The target is a PepSY domain-containing protein from Thermoplasma.

Target sequence: MERDEAISKITDDLKKRYSDLKFIGADSLKHDDTLKEYSIIVKYKVRNEDRATVYYFDESGKILRHFNL

Starting minibinder: GEEEEEEERREFLRILYEMEEQIGEEYPEEVRERREEGAREEDEEELEEEERRLRRQYYIRLYRTARRIYLWFLARRAERQQ

Computed backbone of the complex, before any changes:
């Protein structure tokens, strides 16, 4: 999985929940070889409020879970 | 001040609680799915080994997720102090 692919999937996922999403940025995509998972933290705005969320993916690129920070 | 540190601690604990809930719900479902597969295969030793592996992964996932959230908090604190 590439970083741009992860960001695109996260943006699509967030847009399902928020109509006024503004993406700000993301950290590096991290891979956990033990757990076979990718993770990345994204920053964005919803209704002009700053938010951050960490997303986790399996190795096929499917979203596993996410936590609002 | 002390109030700001207490607010950060409460925010961190809230996020950890939400994380534990999500991961804790995934683990029992994963174990149930493996038991259903094993019942068709009839190899109990392999099922026990797989369950030990899943339990170990569950605790590793909890620890590494908590550490990632904590490090995010430390980085945010550093940004706010600049």
């Amino acid at each position: 999985m590439e970083r741009d692919e992860a960001i695109s999937k996260i943006t699509d996922d967030l847009k399902k929940r928020y109509s006024d999403l503004k993406f700000i940025g993301a950290d590096s995509l991290k891979h956990d070889d033990t757990l076979k998972e990718y993770s990345i933290i994204v920053k964005y705005k919803v209704r002009n409020e700053d938010r951050a969320t960490v997303y986790y993916f399996d190795e096929s690129g499917k979203i596993l879970r996410h936590f609002n920070l | 001040g002390e109030e700001e540190e207490e607010e950060e601690r409460r925010e961190f604990l809230r996020i950890l609680y939400e994380m534990e809930e999500q991961i804790g719900e995934e683990y029992p479902e994963e174990v149930r799915e493996r038991r259903e597969e094993g019942a068709r295969e009839e190899d109990e030793e392999e099922l026990e080994e797989e369950e030990r592996r899943l339990r170990r992964q569950y605790y590793i996932r909890l620890y590494r997720t908590a550490r990632r959230i904590y490090l995010w908090f430390l980085a945010r604190r550093a940004e706010r102090q600049q």

All structures and binding outcomes here are computed predictions, not laboratory measurements.

## Mutant 1: E26F/R61K/R68K

These changes touch three salt bridges: binder Glu26 to target Arg65, Arg61 to Glu37, and Arg68 to Asp27. The mutant is predicted to bind far less strongly than its parent, the starting design. No reliable binding pose emerges. Phenylalanine removes a charge and lysine has less reach than arginine, but their effects cannot be separated.

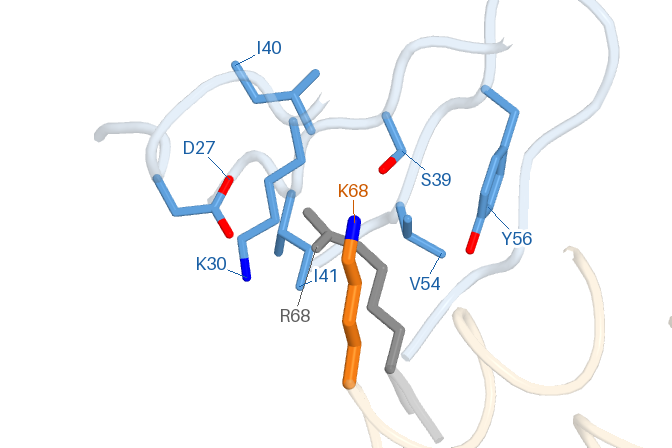
R68K overlaid on the parent's pose, with the old side chain gray, the new one orange, and target residues including Asp27, Lys30 and Ser39 blue. The close-ups each come from a single predicted structure, whose polar contacts are dashed; the text goes by what most predictions agree on, which may be fewer bonds.

## Mutant 2: E18I/Q22G/R68E

Binder Glu18 grazes target Phe67, Gln22 rests against that ring, and Arg68 pairs with target Asp27. The changes are expected to weaken the complex greatly. The binder cannot be placed with confidence. Glu68 may repel Asp27, and glycine may loosen the first helix.

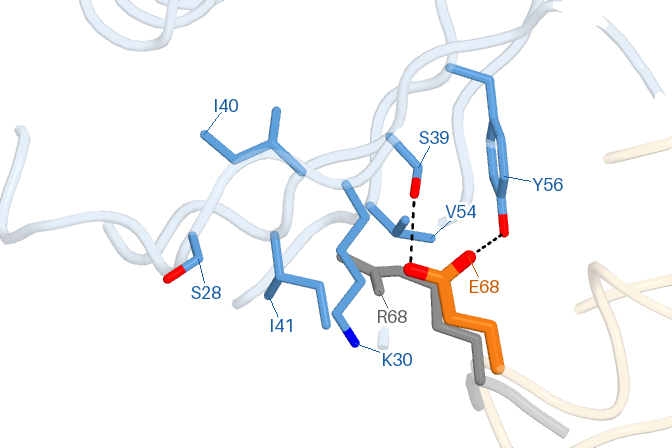
R68E among target residues including Lys30, Ser39 and Ile41.

## Mutant 3: E11R/R53E

Neither Glu11 nor Arg53 of the binder touches the target consistently. With both charges reversed, the computed verdict is improvement, and this becomes the parent. Arg11 brushes target Leu69, Glu53 makes no lasting contact, and target Phe67 trades binder Ile23 for Ile15. These small shifts do not clearly explain the gain.

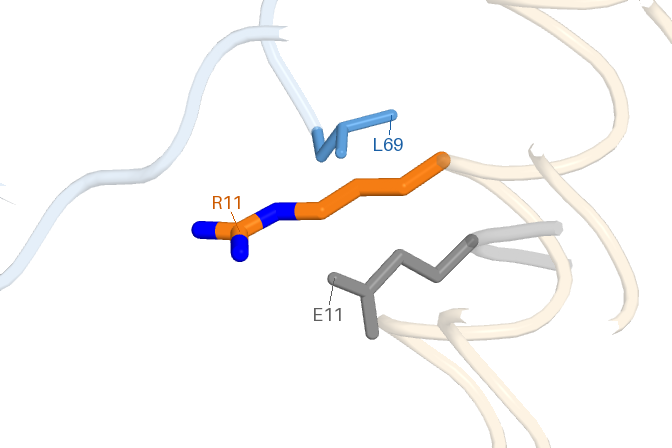
E11R beside target Leu69.

## Mutant 4: R61K/R68N/F73P

Binder Arg61 and Arg68 pair with target Glu37 and Asp27, while Phe73 just reaches target Leu69. The predicted effect on binding is strongly unfavorable. There is no dependable pose to inspect. Proline probably disturbs the second helix, and replacing the arginines may add to the cost.

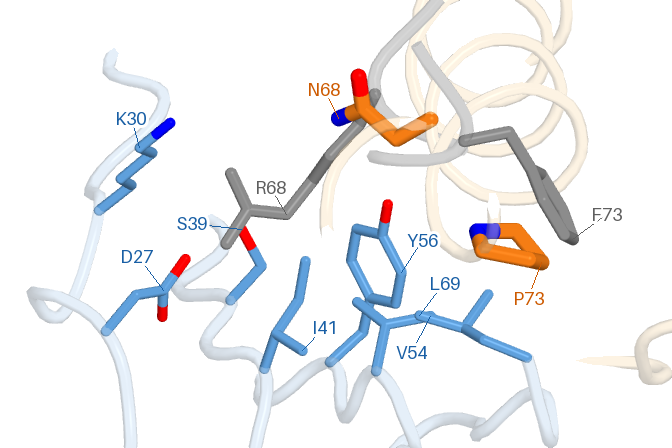
R68N/F73P overlaid on the parent's pose, near target Asp27, Ser39 and Leu69.

## Mutant 5: E29R/T65V/W72Y

Binder Glu29 has no regular partner on the target, Thr65 lies against target Tyr56 and Phe67, and Trp72 covers target Ile41, Ala52 and Leu69. As modelled, this mutant associates less readily than the parent. Val65 and Tyr72 keep the same neighbours, and Arg29 finds none. The smaller ring or the missing threonine hydroxyl could be responsible.

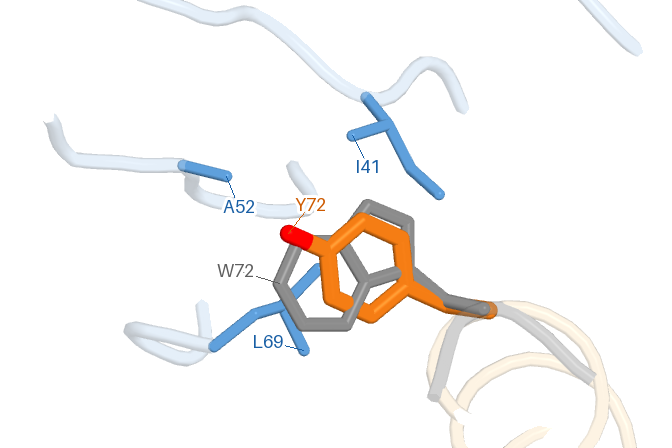
W72Y with target Ile41, Ala52 and Leu69.

## Mutant 6: Q22M/E26L

On the binder's first helix, Gln22 skims target Arg65, His66 and Phe67, and Glu26 bridges to Arg65. In the prediction, the mutant binds much less strongly than the parent. Met22 settles against Phe67, but Leu26 loses touch with the target and binder Ile15 leaves Phe67. This strand seems to prefer polar partners here.

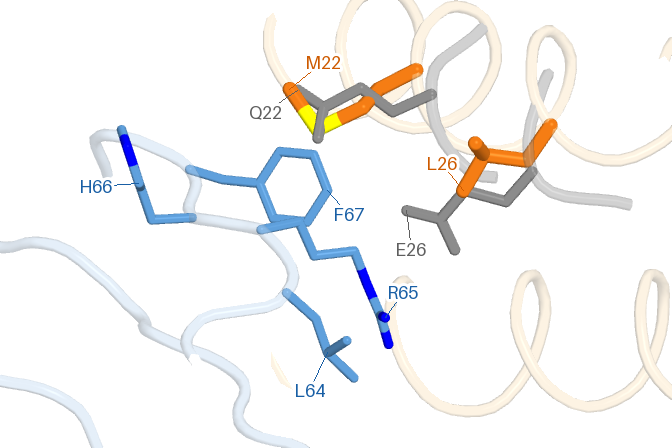
Q22M/E26L along target Leu64, Arg65, His66 and Phe67.

## Mutant 7: I69V

Binder Ile69, on the second helix, sits against target Leu69. Shortening it to valine is expected to weaken the complex. Val69 still meets the leucine, but with one carbon fewer it probably fills the space less well.

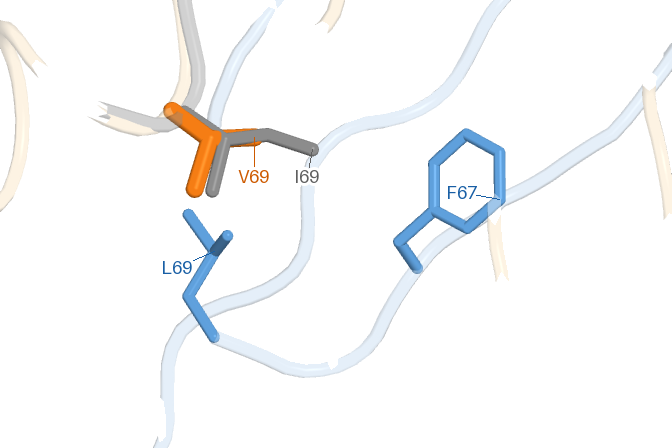
I69V beside target Phe67 and Leu69.

## Mutant 8: R68Q/F73Y

Binder Arg68 pairs with target Asp27, hydrogen-bonds to Ser39, and lies along Ile41 and the like-charged Lys30. Binder Phe73 grazes target Leu69. With both replaced, predicted binding is about the same, and the parent stays. Gln68 hydrogen-bonds to target Ser39 and Tyr56, Tyr73 still grazes Leu69, and binder Ile69 gains target Val54. These contacts and relief from Lys30 repulsion may offset the lost salt bridge.

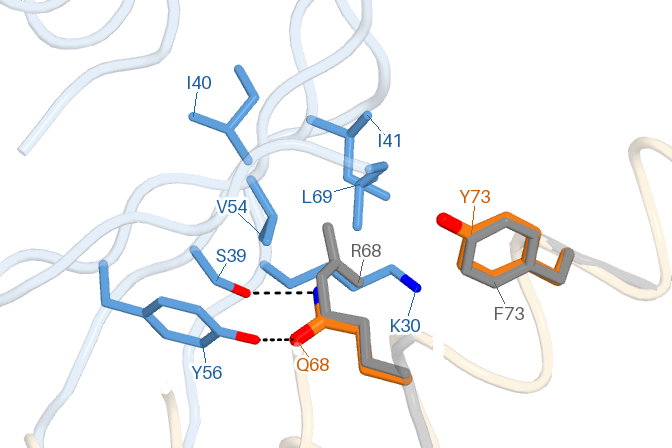
R68Q/F73Y with target residues including Ser39, Tyr56 and Leu69.

## Mutant 9: I15V/Q22D

Binder Ile15 contacts target Phe67 and Leu69, while Gln22 lightly touches target Arg65 through Phe67. The computed effect is strongly unfavorable. Val15 keeps only Leu69, and Asp22 no longer reaches target His66. Binder Glu26 also loses its bridge to Arg65, and Gln57 leaves target Leu35, suggesting a disturbance across both helices.

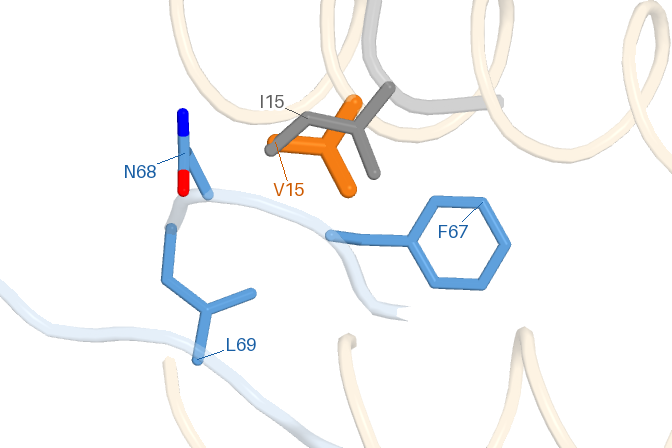
I15V near target Phe67, Asn68 and Leu69.

## Mutant 10: I15V

Now binder Ile15, against target Phe67 and Leu69, is shortened alone. This mutant is predicted to associate more readily than the parent, and replaces it. Val15 gives up Phe67 but keeps Leu69, which binder Phe73 now meets more fully, perhaps because the helices settle closer around it. By inference, Q22D caused the previous loss, at least alongside Val15.

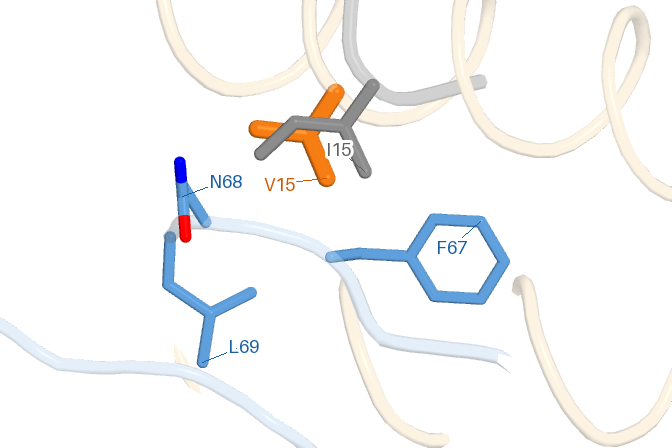
I15V near target Phe67, Asn68 and Leu69.

## Mutant 11: E26K/Q57L/F73M

Binder Glu26 pairs with target Arg65, while Gln57 and Phe73 rest on target Leu35 and Leu69, respectively. The modelled mutant binds far less strongly than the parent. Lys26 only brushes target Leu64, Leu57 keeps Leu35, and Met73 disengages. Binder Arg11 loses a hydrogen bond to the Leu69 backbone, though Glu79 gains a bridge to target Lys43. Charge reversal beside Arg65 and poorer cover of Leu69 are both plausible causes.

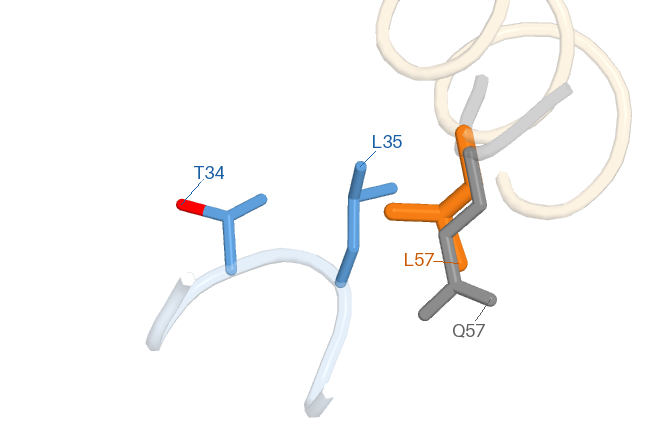
Q57L beside target Thr34 and Leu35.

## Mutant 12: T65L

Binder Thr65 is tucked against target Tyr56 and Phe67. Leucine here is expected to weaken the complex sharply. Leu65 reaches target Leu35, Tyr56 and Arg65 but leaves Phe67. Binder Gln57 and Ile60 come off Leu35, and Glu26 loses its salt bridge. The larger side chain probably acts as a wedge.

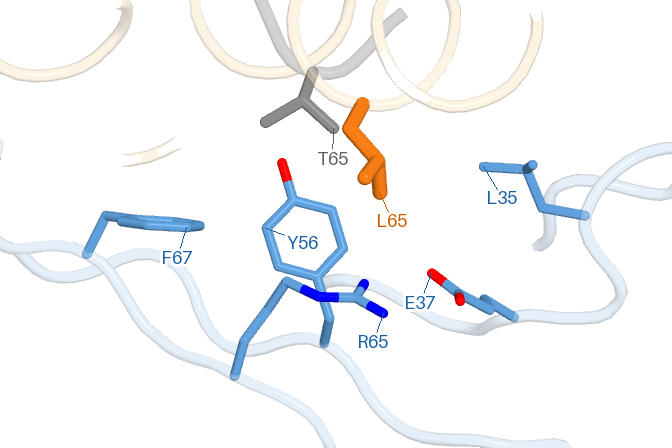
T65L among target Leu35, Glu37, Tyr56, Arg65 and Phe67.

## Mutant 13: E18D/E50A/Q57L

Binder Glu18 grazes target Phe67, Glu50 makes no stable target contact, and Gln57 leans on target Leu35. The computed verdict is improvement, so all three changes carry forward. Asp18 skims target His66 and Phe67, Ala50 stays uninvolved, and Leu57 holds Leu35, while binder Arg64 loses some contact with target Asp32. Leucine may suit that hydrophobic loop residue better, though no mutant isolates it.

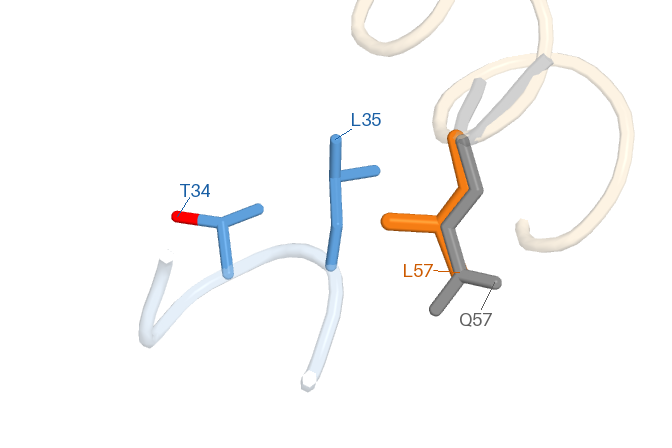
Q57L beside target Thr34 and Leu35.

## Mutant 14: F12Y/E21R

Phe12 and Glu21, on the binder's first helix, have no persistent contact with the target. The predicted effect is essentially neutral, and the parent is kept. Tyr12 and Arg21 are equally uninvolved, which probably explains the tolerance.

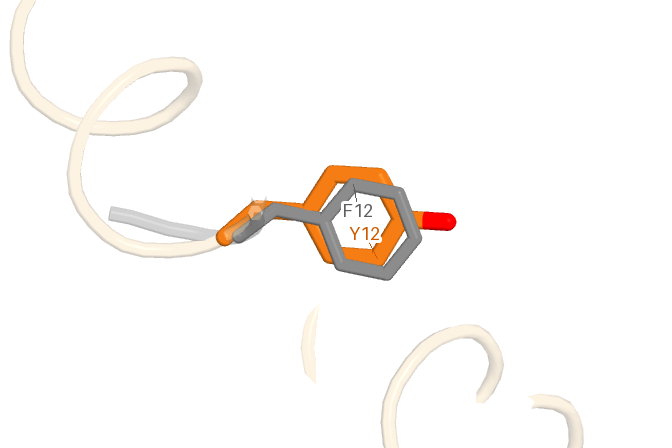
F12Y, with no target residue close enough to draw.

## Mutant 15: P28E

Binder Pro28 also lies in the first helix, off the interface. The mutant is modelled to associate about as readily as the parent, which stays. Glu28 finds no target partner, and binder Ile23 regains target Phe67 without evident benefit.

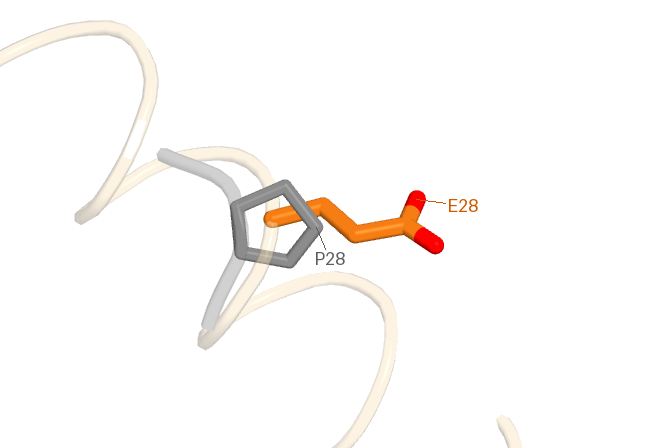
P28E, with no target residue near enough to show.

## Mutant 16: R9E/T65V

Binder Arg9 makes no regular target contact, whereas Thr65 meets target Tyr56 and Phe67. The mutant is predicted to bind far less strongly than the parent, and no trustworthy pose results. Valine is close to threonine in size, so the hydroxyl may matter. Both mutants carrying T65V fare worse, but neither tests it alone.

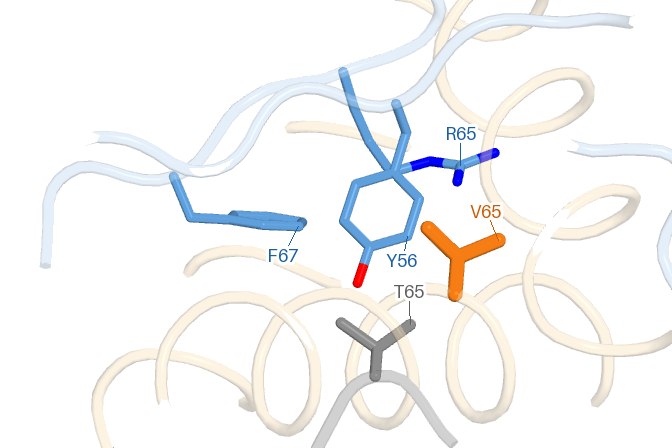
T65V overlaid on the parent's pose, with target Tyr56, Arg65 and Phe67.

## The final design

Mutant 13 is the best overall. It carries E11R/I15V/E18D/E50A/R53E/Q57L and is predicted to bind far better than the starting design, with a confidently modelled interface.

Final sequence: GEEEEEEERRRFLRVLYDMEEQIGEEYPEEVRERREEGAREEDEEELEEAERELRRLYYIRLYRTARRIYLWFLARRAERQQ

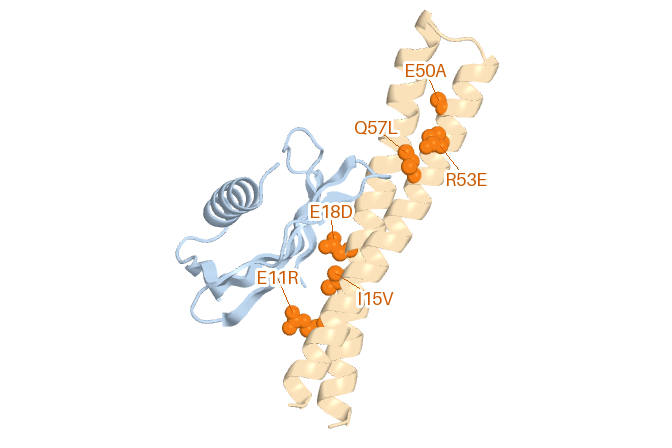
The final complex, with the target pale blue, the binder pale orange, and side chains that differ from the start as orange spheres.

The predictions favor hydrophobic cover for target Phe67 and Leu69. Binder Met19 lies on Phe67, while Val15, Ile69, Trp72 and Phe73 surround Leu69. Size matters in both directions, with valine preferred at binder position 15 and isoleucine at 69. Binder Leu57 and Ile60 form a second hydrophobic patch on target Leu35, and a compact threonine suits binder position 65.

Around these patches, the favored side chains are polar. Binder Glu26, Arg61 and Arg64 pair with target Arg65, Glu37 and Asp32, while binder Arg11 and Gln22 hydrogen-bond to the target backbone. Binder position 68 takes arginine or, at least alongside Tyr73, glutamine, both of which reach target Ser39. The predictions argue against bulk at binder position 65 and aspartate at 22, and, on the weaker evidence of combined changes, against losing the acid at 26, shrinking Trp72 or putting proline in the second helix.